Binder design against a Pseudoalteromonas PepSY domain-containing protein

Target sequence: MRLSVCLFLLGLFLTSNSALSAEKPTEQTITKKQAVELALASYAGRTLKITEQGDNFIVRILQSNGRIVDLKVNKMTGEVKKD

Starting minibinder: SKEKEEIEKLFIQIMNLVDEIAGDDDDEEDDDDDDDLIKDVIKYLAKKLEKIGLDKPAKKLKKAAGKKKKDIKEAAKDVVKDLKKAKKNS

Every structure and binding outcome described here comes from computation, not from measurement.

Does Q13M+L37E weaken or strengthen the binder's association with the target? It weakens it, by prediction. In the starting binder, Gln13 on helix 1 lies against target Leu62, Ser64 and Gly66 and hydrogen-bonds to the Gln63 backbone, while Leu37 on helix 2 rests on the target's Thr47–Lys49 strand. The variant cannot be placed reliably, so the starting design remains the running best.

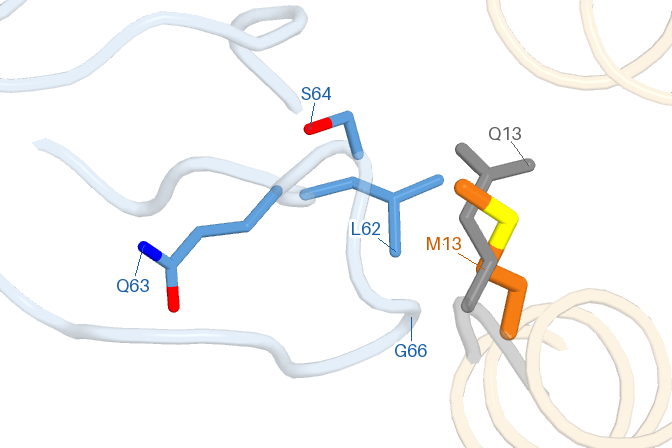
Q13M beside target Leu62, Gln63, Ser64 and Gly66, with the old side chain gray, the new one orange and target residues blue. Each close-up shows one of several predicted models, with close polar atoms joined by dashes; the text follows the consensus of the predictions, so the two can differ.

Does the D24P+D40Q variant hold the target more tightly? Seemingly not; its modelled grip stays similar. Binder Asp24 gives up a salt bridge to target Lys49, and binder Asp40 a glancing touch on target Arg46. Neither replacement makes a lasting contact, which suggests that those interactions contribute little. The changes are not kept.

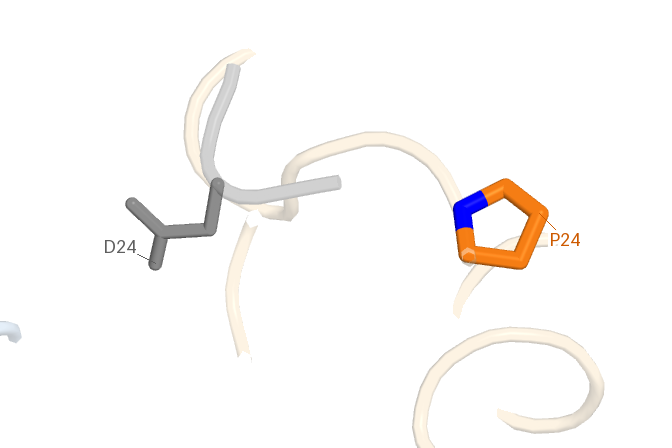
D24P, with the old binder overlaid on the new pose and no target residue near enough to draw.

Does Q13I+D34F leave binding unchanged? No, predicted binding falls sharply. Isoleucine cannot make the side-chain hydrogen bond from binder Gln13 to target Gln63, and phenylalanine replaces an acid lying against the positive target Lys49. Either could hurt, but no dependable model of the complex emerges.

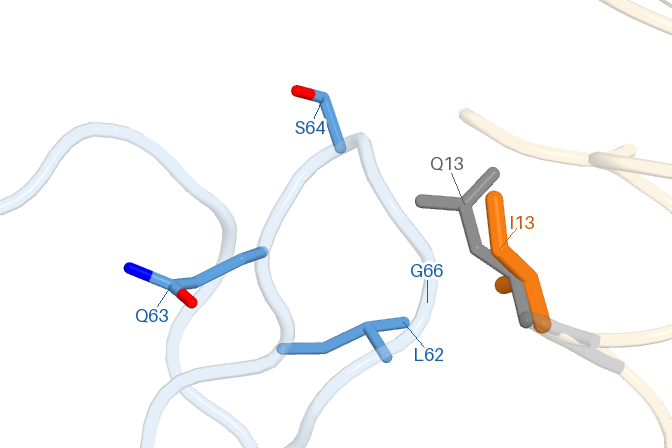
Q13I beside target Leu62, Gln63, Ser64 and Gly66.

What impact does V41M+Y44Q have on binding strength? Computed strength decreases greatly. On binder helix 2, Val41 touches target Arg46 and Leu48, and Tyr44 lies against the same arginine. Two flexible side chains may fit here less well than a compact valine and a flat ring, though the new arrangement is too uncertain to tell.

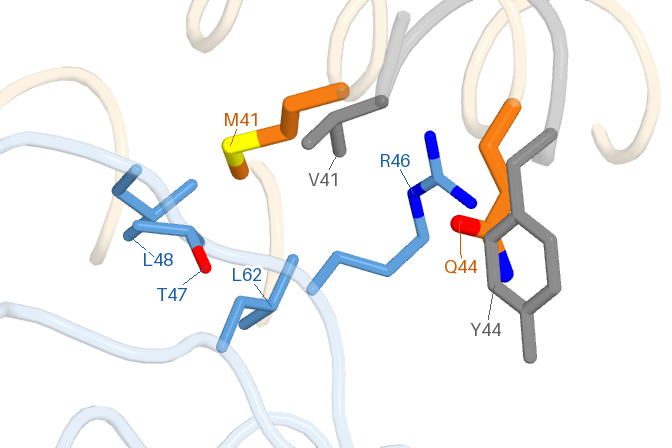
V41M+Y44Q near target Arg46, Thr47, Leu48 and Leu62.

What does E20Q+Y44E do to affinity for the target? It lowers the predicted affinity. Binder position 20 trades a salt bridge with target Arg60 for a hydrogen bond, while position 44 trades aromatic packing on target Arg46 for a salt bridge. The new charge pair apparently does not repay what is lost.

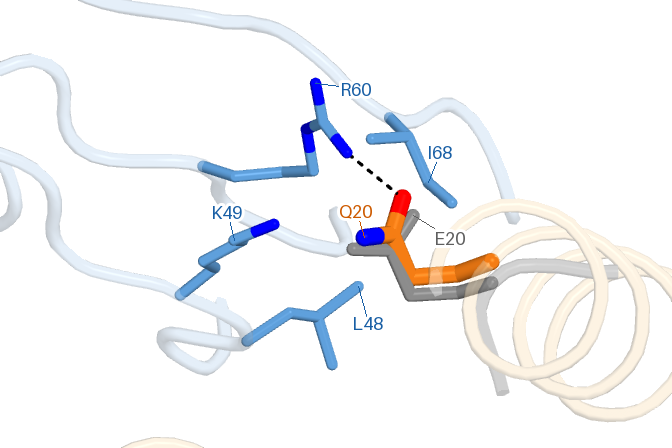
E20Q among target Leu48, Lys49, Arg60 and Ile68.

Does E20L+L37Y+V41I do anything to binding at all? Yes, it is predicted to weaken it severely. The binder loses the acid that pairs with target Arg60, and two side chains facing target Leu48 grow larger. Without a trustworthy placement, contacts cannot show which change is responsible.

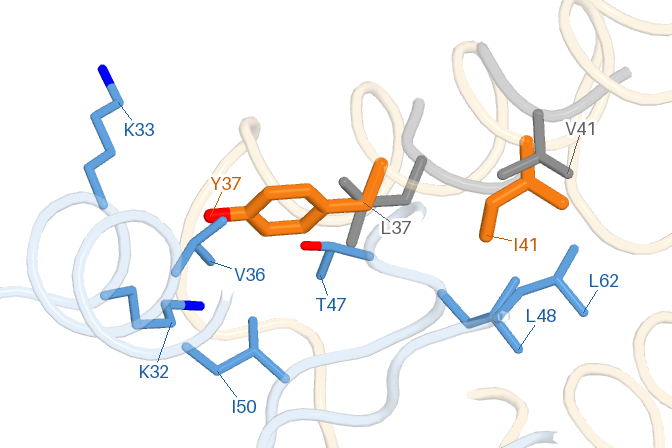
L37Y+V41I with target residues including Val36, Thr47, Leu48 and Ile50.

Does I12L+L37Y weaken or strengthen the association? It strengthens it in the model, and this variant becomes the running best. Binder Tyr37 lies on target Thr47 and Leu48 and adds a hydrogen bond between its backbone and that of Leu48. Binder Asp35 now engages target Lys32 and the Ile50 backbone, while binder Leu12 only grazes target Asn65 and Gly66. The gain may come from helix 2, although neither change is tested alone.

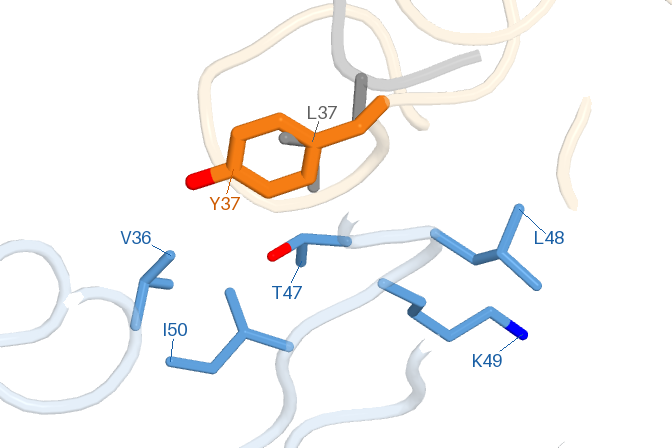
L37Y beside target Val36 and the Thr47–Ile50 strand.

Does the E20L+D34S+Y37F variant hold on more tightly? Seemingly not; its predicted grip loosens drastically, and no reliable complex results. Binder Asp34 has no lasting contact to lose, but Glu20 forfeits its charge pairing with target Arg60, and the binder ring over target Thr47 and Leu48 loses its hydroxyl.

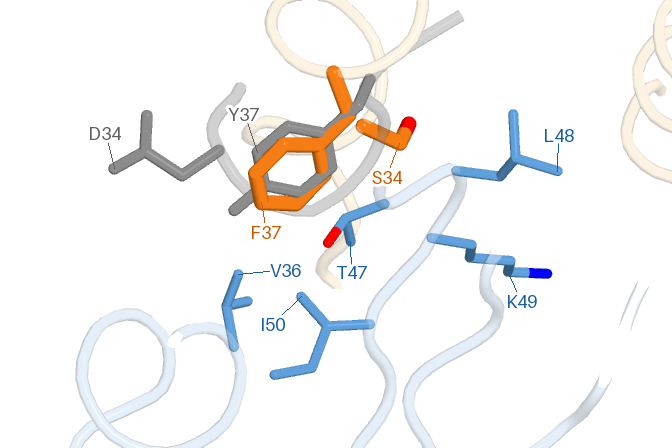
Y37F+D34S near target Val36 and Thr47–Ile50.

Does Q13M+V41N leave binding unchanged? No, computed binding goes down. Binder Met13 covers target Leu62, Ser64 and Gly66 but lacks glutamine's bond to Gln63. Binder Asn41 exchanges valine's packing on target Leu48 for hydrogen bonds to Arg46 and the Thr47 backbone. Binder Asp35 also lets go of the target, so the losses may outweigh the gains.

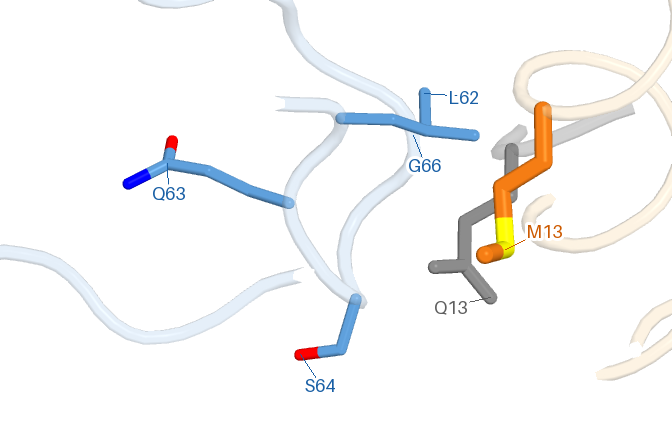
Q13M against target Leu62, Gln63, Ser64 and Gly66.

How does Q13M+Y37L+D40Y affect binding strength? Predicted strength decreases steeply. The binder gives up Gln13's bond to target Gln63 and its ring on target Thr47 and Leu48, and adds bulk where Asp40 brushes target Arg46. The new contacts are too uncertain to explain the drop.

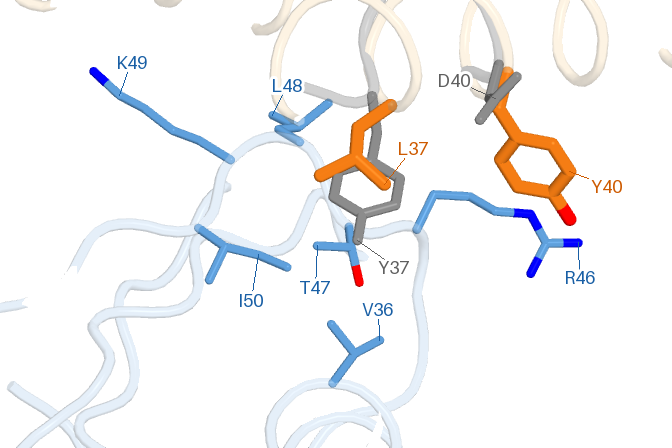
Y37L+D40Y near target Val36 and Arg46–Ile50.

What does E20Y+D34F+Y37F do to affinity? It lowers the expected affinity considerably. Binder Tyr20 spreads over target Leu48, Arg60 and Ile68, binder Phe37 lies along target Thr47–Ile50, and binder Phe34 finds no stable partner. The salt bridges to target Arg60 and Lys32 and the bond to the Ile50 backbone disappear, and extra aromatic packing seems a poor substitute.

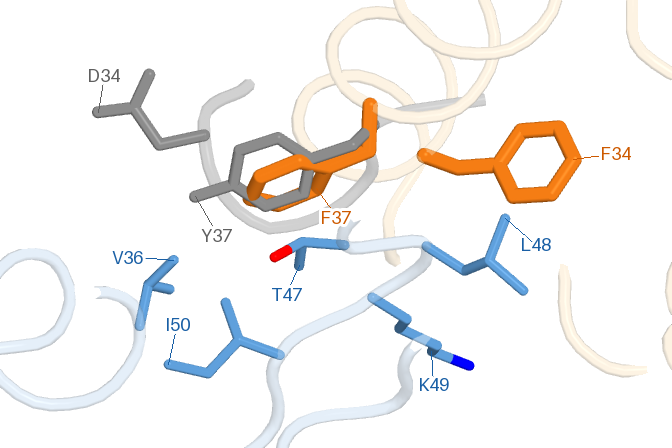
Y37F+D34F beside target Val36 and Thr47–Ile50.

Does E3K+D34N do anything to binding? Yes, it strengthens predicted binding, and both changes join the running best. Unlike the aspartate it replaces, binder Asn34 settles against target Lys49 and hydrogen-bonds to the Ile50 backbone, while binder Asp35 disengages. An amide can donate as well as accept hydrogen bonds, which may suit an exposed strand. Binder position 3 has no steady contact before or after, but a charge effect cannot be excluded.

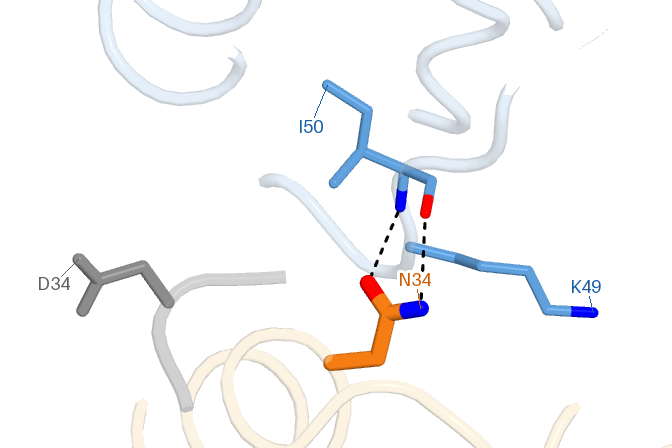
D34N beside target Lys49 and Ile50, with the old binder overlaid on the new pose.

Does N34Y+Y37W weaken or strengthen the association? It weakens it greatly in the prediction. Binder Tyr34 loses asparagine's hold on target Lys49 and Ile50 and merely skims Leu48. Binder Trp37 reaches target Val36 and Ile50 but leaves Leu48. The larger rings may keep helix 2 from seating well on the strand.

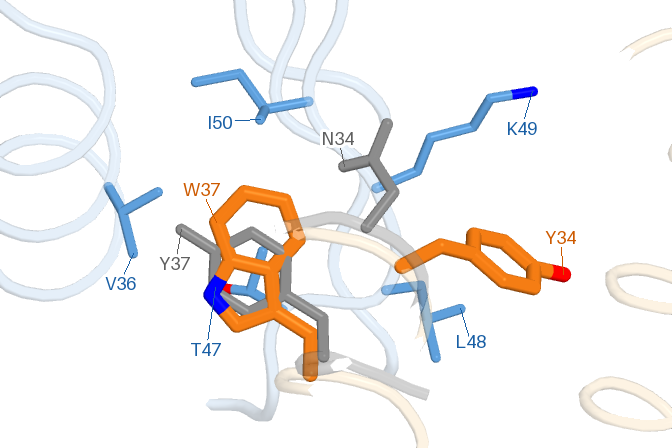
Y37W+N34Y near target Val36 and Thr47–Ile50.

Does the E20Y+Y37M variant grip the target more tightly? Seemingly not; its computed hold loosens. Binder Tyr20 leans on target Leu48 and Arg60 without glutamate's salt bridge. Binder Met37 extends tyrosine's contacts to target Lys49 and Ile50, so touching more residues is evidently not enough.

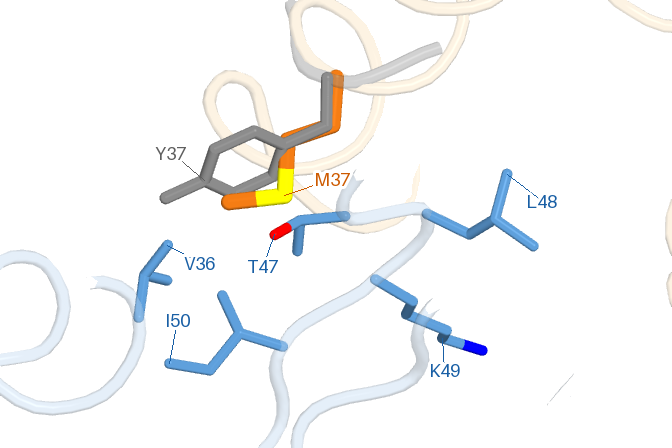
Y37M beside target Val36 and Thr47–Ile50.

Does D36N+Y37P leave binding unchanged? No, modelled binding drops a long way. Binder position 36 stays out of contact, but Pro37 keeps only target Leu48, losing Thr47, and binder Asn34 releases target Lys49 and Ile50. Proline lacks a backbone amide hydrogen and may distort this part of helix 2.

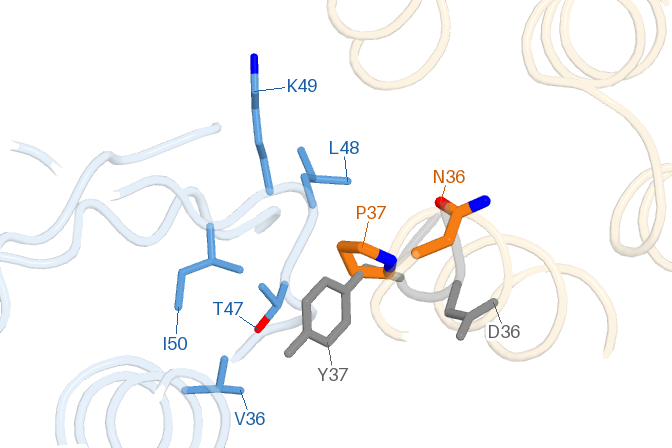
Y37P+D36N near target Val36 and Thr47–Ile50.

What is the impact of L10T+Q13M+E20V on binding strength? Predicted strength decreases. Binder Met13 gains target Gly66 but loses the bond to Gln63, and binder Val20 meets target Leu48 instead of pairing with Arg60. Binder position 10 makes no steady target contact, so any cost there may come from threonine supporting the helix less well than leucine.

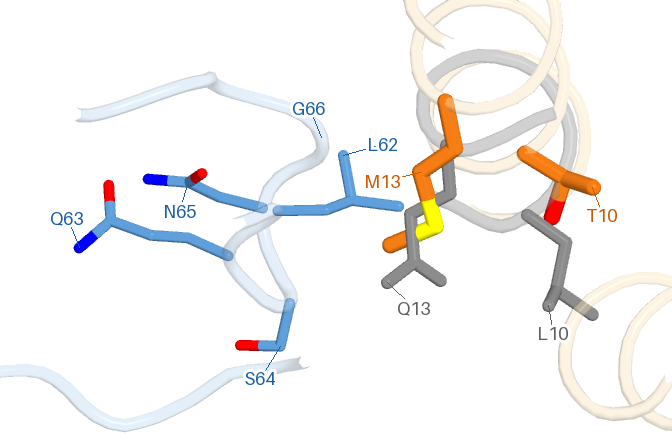
Q13M+L10T with target Leu62–Gly66.

What does Q13M+E20V+V41N do to affinity? It raises the predicted affinity, and all three changes enter the running best. Binder Met13 covers target Leu62, Ser64 and Gly66, and binder Val20 sits on target Leu48 and Lys49, giving up the polar links to Gln63 and Arg60. Binder Asn41 hydrogen-bonds to target Arg46 and the Thr47 backbone while keeping valine's contact with Leu48. Each change also appears in a losing round, so the benefit probably depends on the combination and its background.

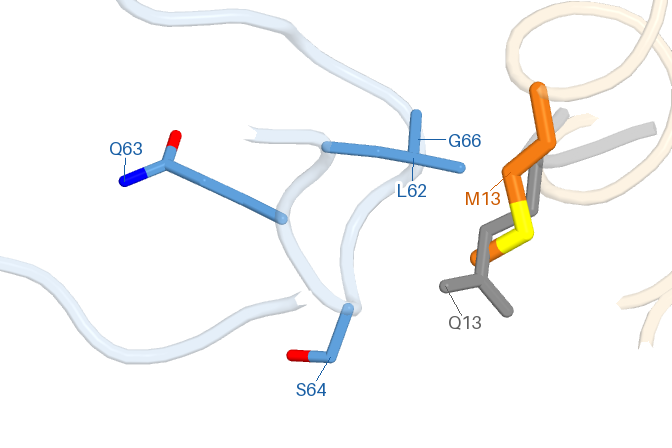
Q13M next to target Leu62, Gln63, Ser64 and Gly66.

Does N16L+L17A+D33S affect binding at all? Yes, it weakens computed binding severely. Binder Leu16 still touches target Ile68 but cannot make asparagine's bond to the Gly66 backbone. Binder position 17 moves from grazing target Leu48 to touching Leu62, and position 33 remains marginal. The whole binder shifts and loses contacts around target Asn65 and Gly66, suggesting that Asn16, Leu17 or both hold helix 1 in register.

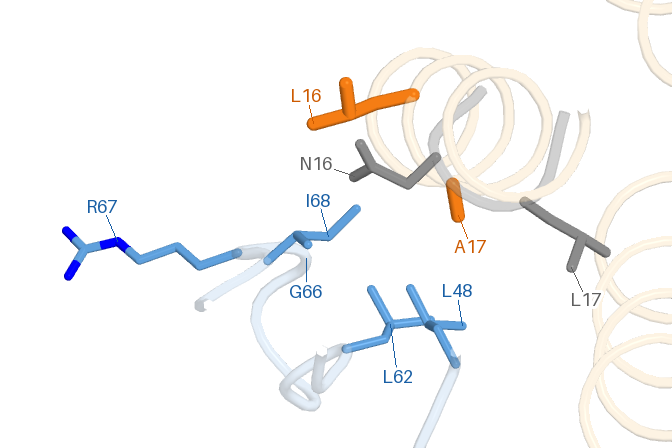
N16L+L17A among target Leu48, Leu62 and Gly66–Ile68.

Does L12I+M13Q+V20E weaken or strengthen the association? It weakens it markedly, by prediction. These starting residues restore the bond from binder Gln13 to target Gln63 and give binder Glu20 salt bridges to target Lys49 and Arg60, while binder position 12 still touches target Gly66. The packing they displace, Val20 on target Leu48 and Met13 on target Gly66, may now be worth more.

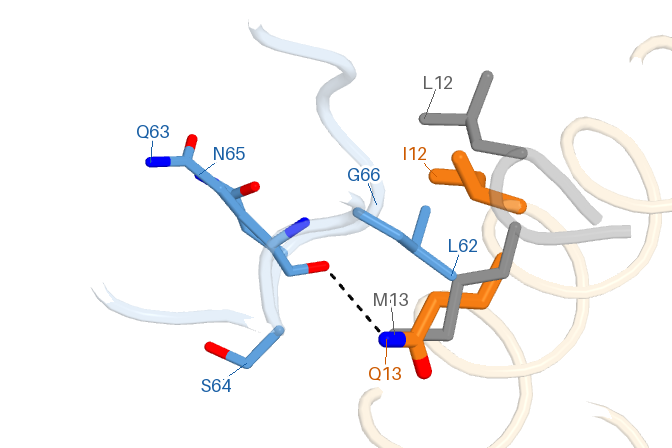
M13Q+L12I beside target Leu62–Gly66.

The best design overall carries E3K+I12L+Q13M+E20V+D34N+L37Y+V41N. Its interface is modelled with confidence, and it is predicted to bind far better than the starting design.

Final sequence: SKKKEEIEKLFLMIMNLVDVIAGDDDDEEDDDDNDDYIKDNIKYLAKKLEKIGLDKPAKKLKKAAGKKKKDIKEAAKDVVKDLKKAKKNS

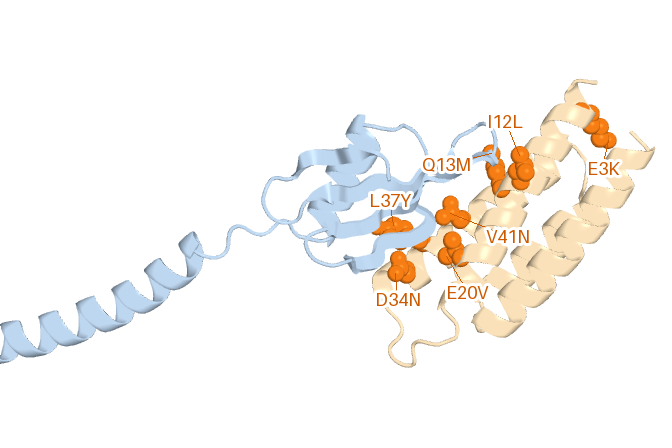
The whole final complex, with the target pale blue, the binder pale orange and side chains that differ from the start as orange spheres.

The predictions favor a binder that packs around target Leu48 and hydrogen-bonds to exposed target backbone. On helix 2, that means Asn34 for the backbone of target Ile50, Tyr37 over target Thr47 and Leu48, Asn41 for target Arg46 and Thr47, and Tyr44 against target Arg46. On helix 1, it means Asn16 for the backbone of target Gly66, nonpolar Leu12 and Met13 around that same glycine, and a compact Val20 on target Leu48 and Lys49. Binder Met13, Val20 and Asn41 are favored as a set.

The predictions disfavor variants with aromatic rings at binder positions 20 or 34, replacements for Tyr37 or Tyr44, or loss of Asn16 and Leu17, although each of these is tested only alongside other changes. Despite the target's many lysines and arginines, extra salt bridges do not reliably improve predicted binding; well-placed amides and close nonpolar packing appear to serve it better.